A tyrosine on one of the target's strands lies close to a loop serine, in a site that also takes in further strand residues, a loop containing proline, and helices bearing an aspartate and an arginine. The target is a transcriptional regulator from Caldisphaera, possibly just one domain of it, and the binder is a nanobody. All structures and binding outcomes here are computed by a model; none is measured.

Target sequence: MSTIIKDILVYFEEQGPMSPGDVAQKLNVPRYKVLATIQCLSELGFLESLYSRGSYKIYQISLLGKNALERLKSEESLRDILEESLMNENLLKNNEKGKAEA

Starting nanobody: EVQLLESGGGLVQPGGSLRLSCAASGRTISSLYLAWFRQAPGKERELVSEIRRDGSTDYADSVKGRFTISRDNSKNTLYLQMNSLKPEDTAVYYCNALELSYRGVTEYWGQGTLVTVSS

Predicted structure:
């Protein structure tokens, strides 16, 4: 089963650096949905920003994103991959609070 | 290598119009992200307008409704139509292009063309 997240990662892997507009045009998905998804993938570390000046925004797939894509190609659950990423972020936030250890 | 050459600047009175041109060489402009920037004396360079590879456009609030960005792929040329010019539009206008490759993003600038709006 293909998802928009897998399709986006495949497209970045195949084409290299792109803008959200390039992705929206290729996938025939509304720009606002693609932009929100790319922002989420960037916050999770699956995409990284190469360039941002004014309204110019260019992303590329990160090493973590390539790993996530290979796991998706091996039929691993998208949900499991995303939940692992969210768990790691929550663990980092708990460590930053630090009060329990001090 | 992408080379950009601006033309069309000059002295114009408030309310007047100018059309800037940016001739590109080295790549077809349909493969580039294209924009106009401007820099007034003592100010930071600012984005005026952009046109993306899919043809979608954006404008700075200060120029919306007065300026129009366009491109002609057959002439490999980017344009900026500037109408209803104001003294605050006085600046050096620069053509900008982004080229994407496996090496990342390469940014190219023209040398600029001066627009002076004064009575």
């Amino acid at each position: 089963m293909s998802t928009i997240i897998k399709d986006i990662l495949v497209y970045f892997e195949e084409q290299g650096p792109m803008s959200p507009g390039d992705v929206a045009q290729k996938l025939n998905v509304p720009r606002y949905k693609v932009l929100a998804t790319i922002q989420c993938l960037s916050e999770l570390g699956f995409l990284e920003s190469l360039y941002s000046r004014g309204s110019y925004k260019i992303y590329q797939i990160s090493l973590l994103g390539k790993n996530a894509l290979e796991r998706l190609k091996s039929e691993e659950s998208l949900r499991d991959i995303l939940e692992e990423s969210l768990m790691n972020e929550n663990l980092l936030k708990n460590n930053e609070k630090g009060k329990a250890e001090a | 290598e992408v080379q950009l050459l601006e033309s069309g600047g000059g002295l114009v009175q408030p309310g007047g119009s100018l059309r800037l041109s940016c001739a590109a060489s080295g790549r077809t402009i349909s493969s580039l992200y294209l924009a106009w920037f401007r820099q007034a004396p003592g100010k930071e360079r600012e984005l005026v307008s952009e046109i993306r590879r899919d043809g979608s456009t954006d404008y700075a609030d200060s120029v919306k409704g007065r300026f129009t960005i366009s491109r002609d792929n057959s002439k490999n040329t980017l344009y900026l139509q500037m109408n209803s010019l104001k003294p605050e539009d006085t600046a050096v206008y620069y053509c900008n292009a982004l080229e994407l490759s496996y090496r990342g993003v390469t940014e190219y600038w023209g040398q600029g063309t001066l627009v002076t709006v004064s009575s």

Numbering is sequential along each chain and follows no antibody scheme. Substitutions are always in the binder. Each step is made on, and compared with, the best design so far, called the working design. This is initially the starting nanobody, which the model cannot place on the target with confidence.

The first step is V105Y in CDR3, where the valine has no contacts that can be assigned. Predicted binding is essentially unchanged, and the substitution is not kept. The placement remains uncertain, so the result says little about the tyrosine itself.

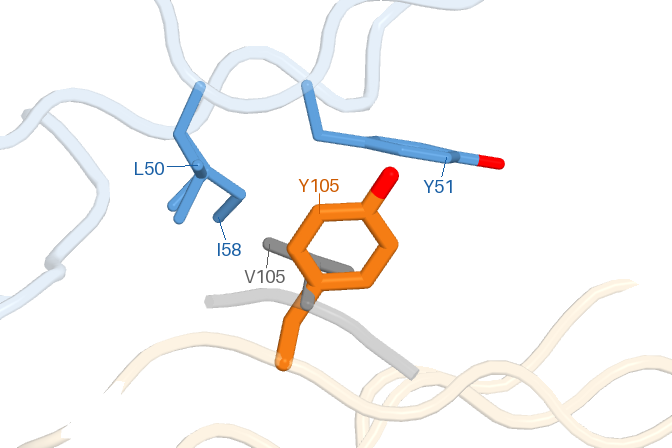
V105Y near target Leu50, Tyr51 and Ile58, with the old side chain gray, the new one orange and the target's residues blue. Each close-up shows one of several predicted models, with close polar atoms joined by dashes; a bond that most other predictions lack is treated as absent in the text.

L100I changes another CDR3 residue with no established partner. The predicted effect is neutral, and leucine stays. The isoleucine is modelled against target Pro17 and Ile58, but these nonpolar contacts bring no evident advantage.

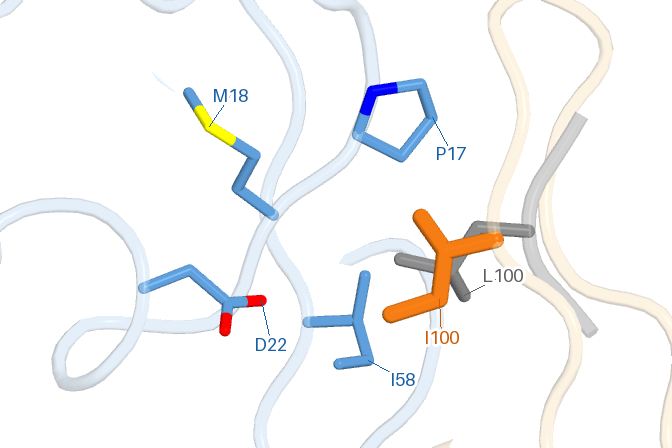
L100I with target Pro17, Met18, Asp22 and Ile58.

N96M replaces a polar CDR3 residue, also without known contacts, with a longer, nonpolar one. The variant is predicted to bind worse and is dropped. It has no reliable pose either, so contacts cannot explain the loss.

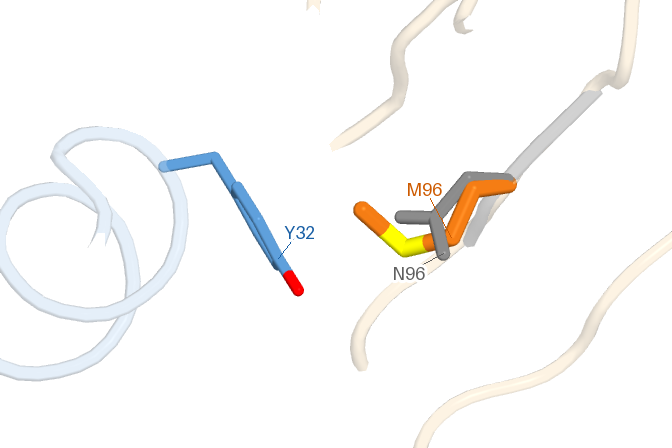
N96M near target Tyr32, with the old binder laid onto the new pose.

Y33F removes the hydroxyl from a CDR1 tyrosine whose position on the target is undefined. Predicted binding stays about level, and tyrosine is retained. The phenylalanine variant is likewise left without a dependable placement.

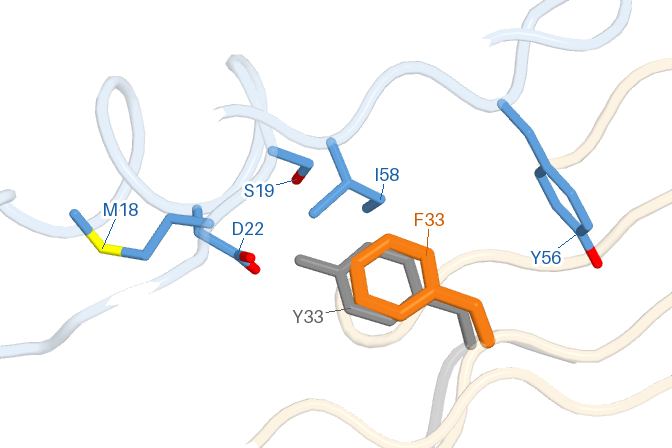
Y33F with target Met18, Ser19, Asp22, Tyr56 and Ile58.

Y33H/R52E changes the same tyrosine together with an arginine in CDR2, neither having defined contacts. The predicted effect is positive, and the pair enters the working design. His33 packs against target Tyr56 and hydrogen-bonds to it. Glu52 also rests on that ring, hydrogen-bonds to target Ser19 and forms a salt bridge with target Arg31. Reversing the charge plausibly suits the neighborhood of Arg31, although the two substitutions cannot be credited separately.

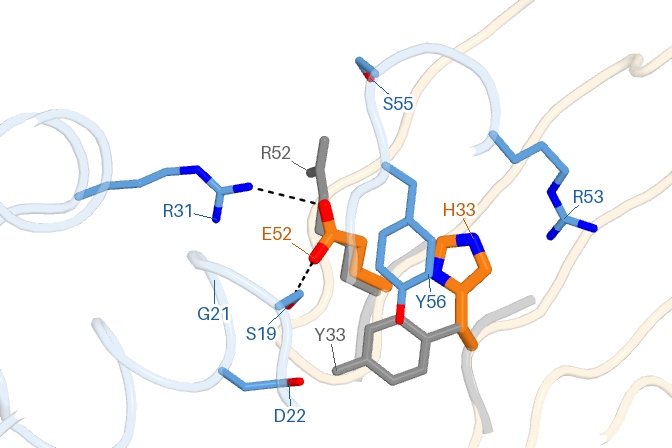
Y33H/R52E with target Ser19, Arg31, Tyr56 and neighboring residues.

Y102N shrinks a CDR3 tyrosine that only grazes the target from Glu13 to Pro17. There is no clear change in predicted binding, and tyrosine remains. The asparagine brushes nearly the same stretch, suggesting that this position lies at the margin of the interface.

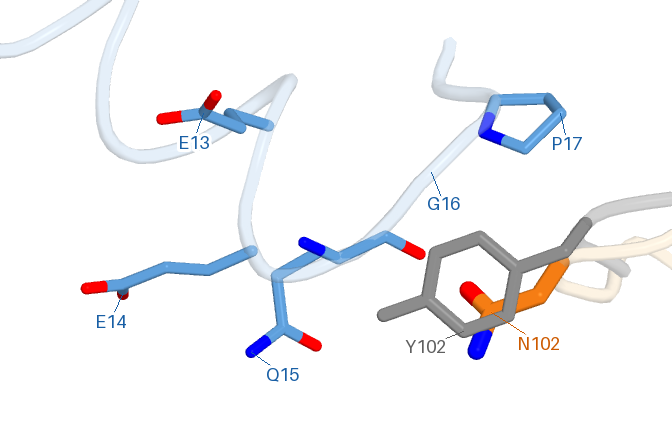
Y102N beside the target segment from Glu13 to Pro17.

V105Y is now made in the design carrying His33 and Glu52, where the valine lies against target Leu50, Tyr51 and Ile58. This variant is predicted to bind better and is carried forward. Tyr105 keeps the contacts with Leu50 and Tyr51 and gives up Ile58. Its broad ring may cover this hydrophobic strand surface more fully, a benefit that perhaps could not appear in the first step, before the binder had a settled pose.

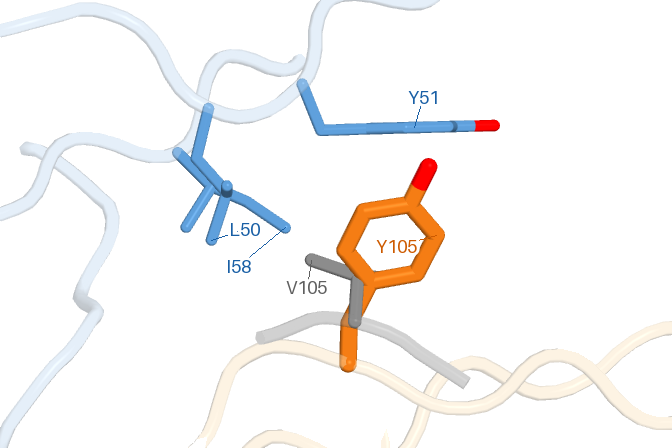
V105Y with target Leu50, Tyr51 and Ile58.

L34M alters a CDR1 leucine that makes no lasting contact with the target. The predicted effect is negligible, so leucine stays. Methionine does not engage the target either, consistent with a side chain facing into the nanobody.

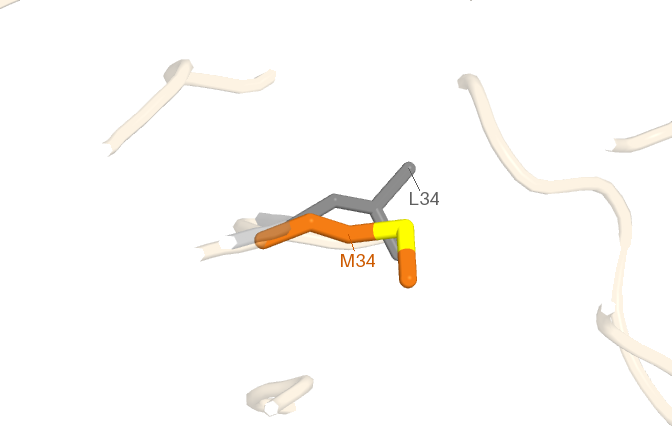
L34M, with no target residue close enough to be drawn.

L98F/L100I changes two CDR3 leucines, the first packed against target Tyr51 and Tyr56, the second against target Ile58. The predicted effect is strongly negative, and both leucines are retained. The model can no longer place the binder reliably. A bulky ring or a branch next to the backbone may disturb a close fit to the strands, but the pair does not show which matters.

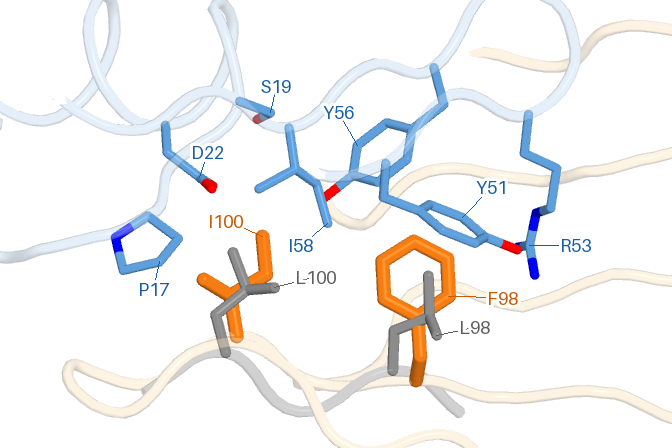
L98F/L100I with target Tyr51, Tyr56, Ile58 and surrounding residues.

E52N shortens and neutralizes the glutamate that contacts target Ser19, Arg31 and Tyr56. The design is predicted to bind worse, and glutamate stays. Asn52 preserves the hydrogen bond to Ser19 and touches target Gly21, but loses the salt bridge and the ring contact. Binder Asp54 also loses its own salt bridge to Arg31. Reach and charge probably both count, and new contacts from binder Glu50 and Glu107 do not compensate.

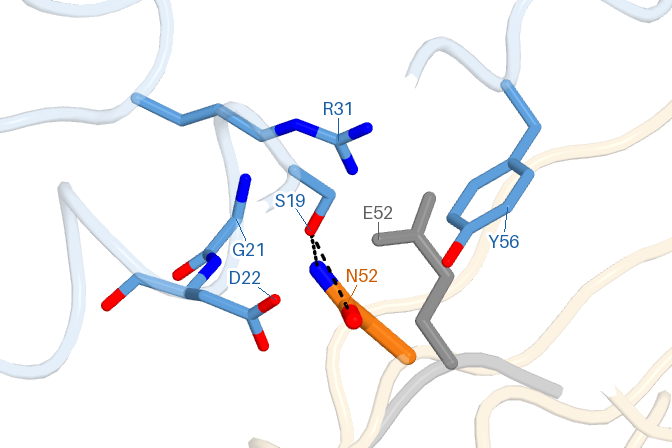
E52N with target Ser19, Gly21, Asp22, Arg31 and Tyr56.

D54A/S56R changes two CDR2 residues that engage target Arg31: the aspartate through a salt bridge, while also touching target Gly21 and Gln25, and the serine through a hydrogen bond. The predicted effect is positive, and both substitutions join the working design. Ala54 keeps the contacts with Gly21 and Gln25. Binder Arg56 lies against Arg31 despite their like charges and hydrogen-bonds to target Ser55, including its backbone. Glu52 also loses its salt bridge, so the gain may come from packing and the new hydrogen bonds, with neither substitution isolated.

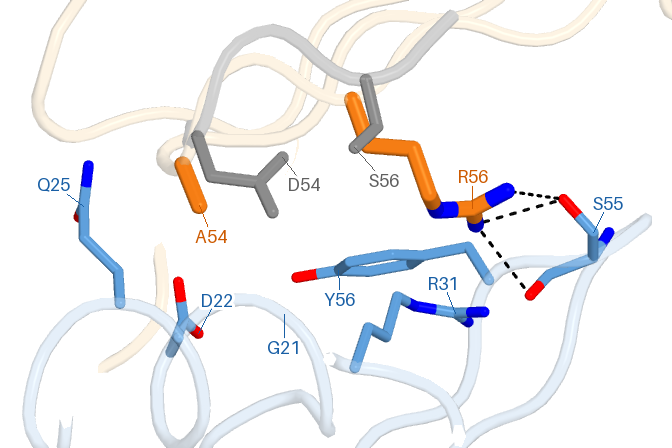
D54A/S56R with target Gly21, Gln25, Arg31, Ser55 and nearby residues.

E52S replaces a glutamate that now hydrogen-bonds to target Ser19 and packs on target Tyr56, while sitting near the like-charged target Asp22. The variant is predicted to bind worse and is set aside. Ser52 hydrogen-bonds to Asp22 but makes neither earlier contact, and binder Arg56 loses its bonds to target Ser55. As with asparagine, a short neutral side chain seems unable to stand in for glutamate, even though it removes a possible repulsion.

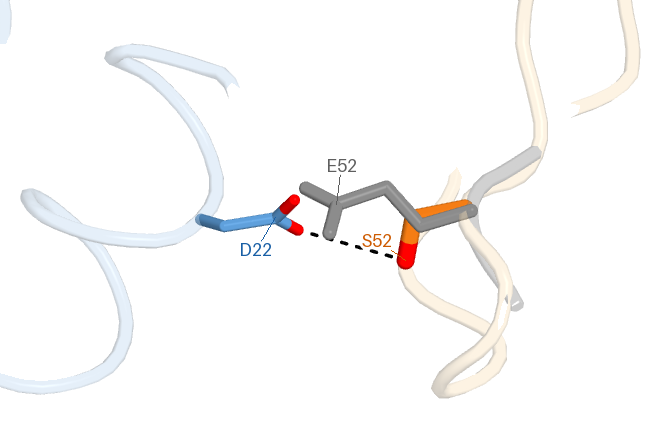
E52S near target Asp22, with the old binder laid onto the new pose.

E52R/A54D restores two starting residues, replacing that same glutamate and the alanine resting on target Gly21 and Gln25. Predicted binding is far worse, and the working design stands. Binder Arg52 reaches target Ser55 and Tyr56 but not Ser19, Asp54 only skims the helix, and binder Arg56 loses its contacts with target Arg31 and Ser55. Crowding positive charges near Arg31 may dislodge CDR2, though the aspartate could share responsibility.

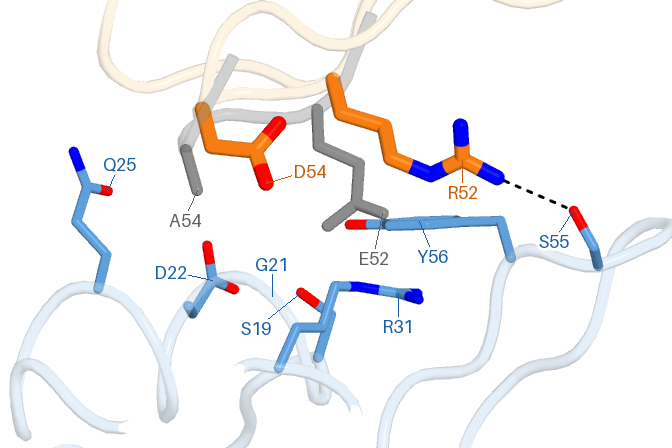
E52R/A54D with target Ser19, Gly21, Gln25, Arg31, Ser55 and Tyr56.

L100Y enlarges the leucine that contacts target Ile58. Its predicted effect is negative, and it is not adopted. Tyr100 keeps Ile58, adds target Pro17 and hydrogen-bonds to target Asp22. However, binder Ala54 parts from target Gly21, and binder Arg56 loses its bonds to target Ser55. The larger ring may gain local contacts by shifting the binder at the expense of CDR2.

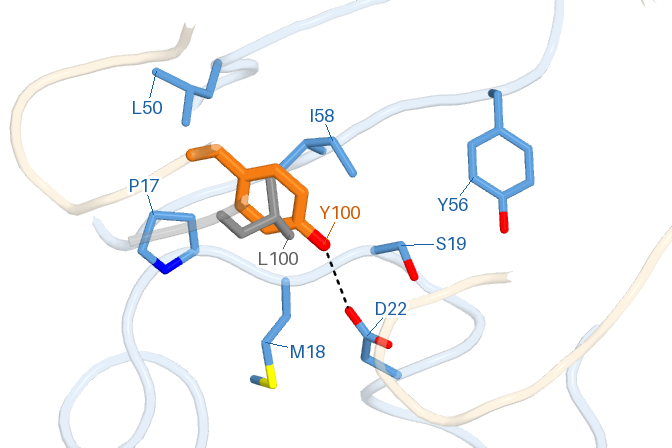
L100Y with target Pro17, Asp22, Ile58 and adjacent residues.

S101G/Y105R changes a CDR3 serine that lightly touches target Pro17 and the tyrosine covering target Leu50 and Tyr51. The variant is predicted to bind much worse and is discarded. Gly101 still grazes Pro17, but Arg105 retains only Tyr51, and binder Leu98 loses target Tyr56. A charged side chain is probably a poor cover for this hydrophobic patch, and glycine may also loosen the loop.

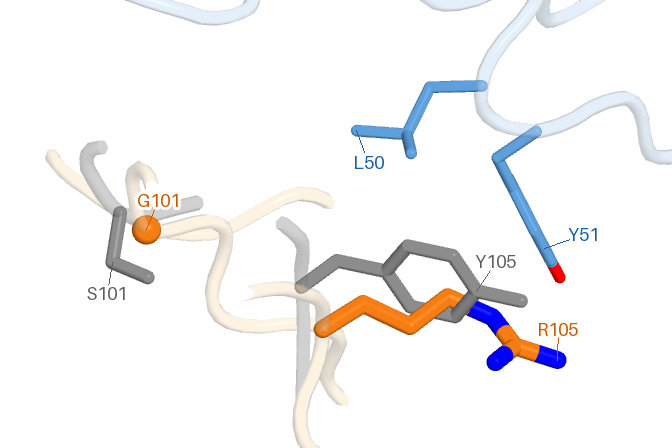
S101G/Y105R with target Leu50 and Tyr51.

R56W/Y102K replaces the arginine that contacts target Arg31 and Ser55, along with the tyrosine now resting on target Gly16. The pair is predicted to bind better and becomes part of the working design. Trp56 packs against target Gly21 and Arg31, while Lys102 makes only glancing contacts. Binder His33 gains hydrogen bonds to target Asp22 and Tyr56, and binder Ala35 meets Tyr56, though a few other contacts lapse. An aromatic ring beside Arg31 avoids charge repulsion and may allow a cation–π interaction, but the lysine's share is unresolved.

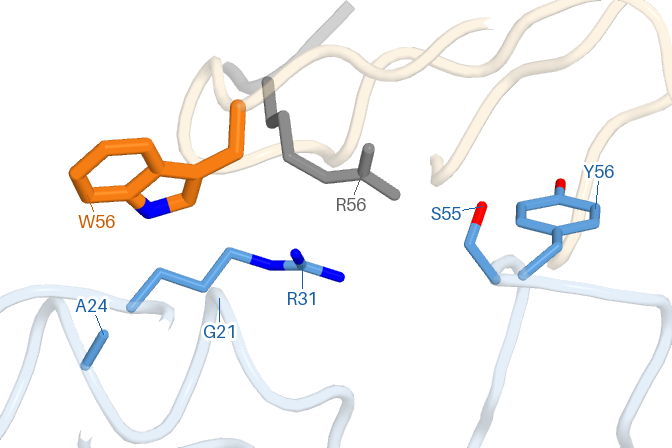
R56W with target Gly21, Ala24, Arg31, Ser55 and Tyr56.

D58H/L98F changes a CDR2 aspartate hydrogen-bonded to target Ser55 and the leucine lying against target Tyr51, Tyr56 and Ile58. The predicted effect is negative, so neither is kept. His58 hardly reaches Ser55. Phe98 keeps the leucine's partners and adds target Arg53, yet the contacts just gained by binder His33 and Ala35 disappear. The ring may wedge the surfaces apart, although the lost Ser55 bond is another possible cause.

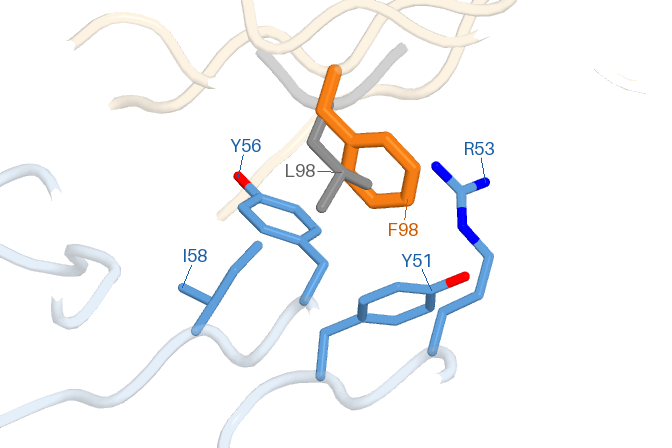
L98F with target Tyr51, Arg53, Tyr56 and Ile58.

W56D puts an acid in place of the tryptophan that packs on target Gly21 and Arg31. The design is predicted to bind worse, and tryptophan stays. Asp56 touches Arg31 and forms a salt bridge with it, but loses Gly21. Broad packing appears to be worth more here than a charge pair, which may be weakened by exposure to water.

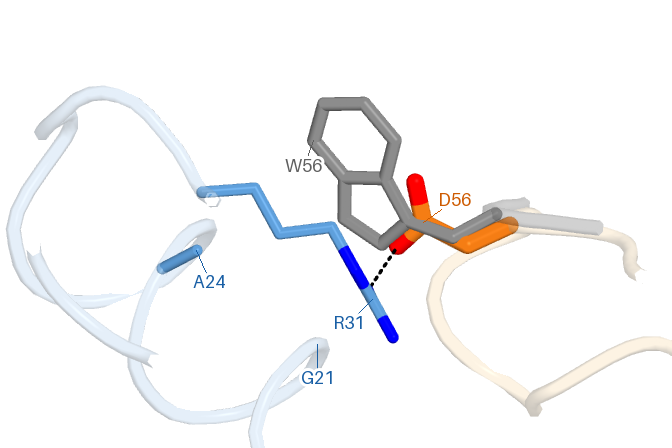
W56D with target Gly21, Ala24 and Arg31.

E50T shortens a CDR2 glutamate that packs on target Ser55 and Tyr56 and hydrogen-bonds to the serine and to the tyrosine's backbone. The predicted effect is positive, and the substitution is kept. Thr50 retains only the packing on Tyr56, while binder His33 gains target Ile58. A compact, neutral side chain may fit beside the ring without the cost of burying a charge, outweighing the lost hydrogen bonds.

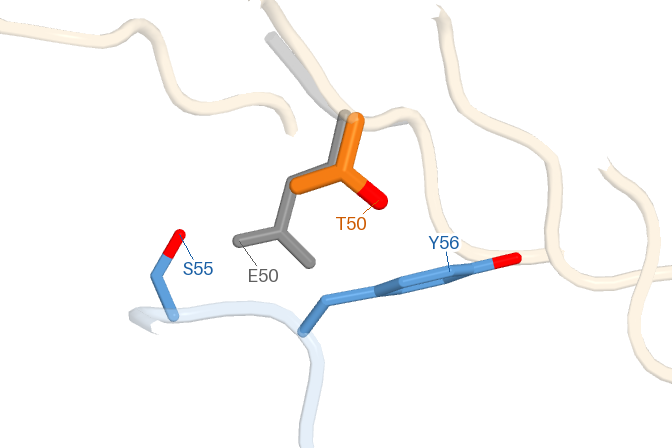
E50T with target Ser55 and Tyr56.

This last working design is the best overall, carrying Y33H/E50T/R52E/D54A/S56W/Y102K/V105Y. It has a confidently modelled interface and is predicted to bind far better than the starting nanobody.

Final nanobody: EVQLLESGGGLVQPGGSLRLSCAASGRTISSLHLAWFRQAPGKERELVSTIERAGWTDYADSVKGRFTISRDNSKNTLYLQMNSLKPEDTAVYYCNALELSKRGYTEYWGQGTLVTVSS

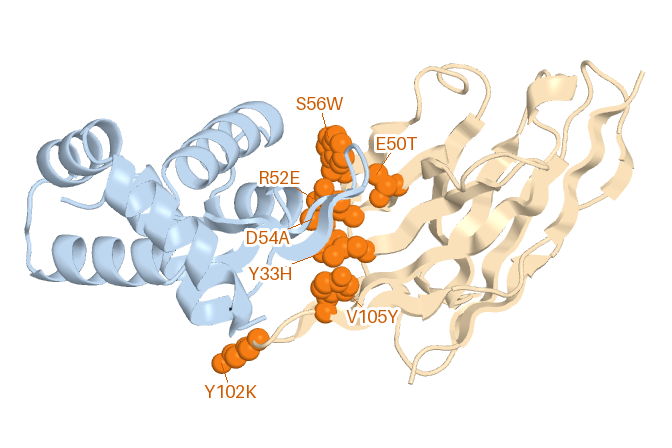
The final complex, with the target pale blue, the binder pale orange and the side chains that differ from the start shown as orange spheres.

The predictions favor a binder that encloses target Tyr56. Binder His33, Ala35, Thr50, Asn96 and Leu98 surround it, together with framework Phe37 and Leu47, with His33 and Asn96 supplying hydrogen bonds. Along target Leu50, Tyr51 and Ile58, they favor leucines at binder positions 98 and 100 and a tyrosine at 105, while binder Glu107 hydrogen-bonds to Tyr51.

On the helical side, the preferred residues are glutamate at binder position 52, which in the final model bonds to target Ser19, Gly21 and Arg31, a small alanine at 54 against target Gln25, and tryptophan at 56 against Arg31. Binder Arg53 pairs with target Asp22, and binder Asp58 hydrogen-bonds to target Ser55. Positions 34 and 102 appear more tolerant.

The predictions argue against short neutral residues at binder position 52, acids at 50 and 56, and tyrosine at 100. On the weaker evidence of paired substitutions, they also disfavor arginine at 52 or 105 and phenylalanine at 98. An added hydrogen bond or salt bridge is not in itself a predicted gain when packing elsewhere is lost.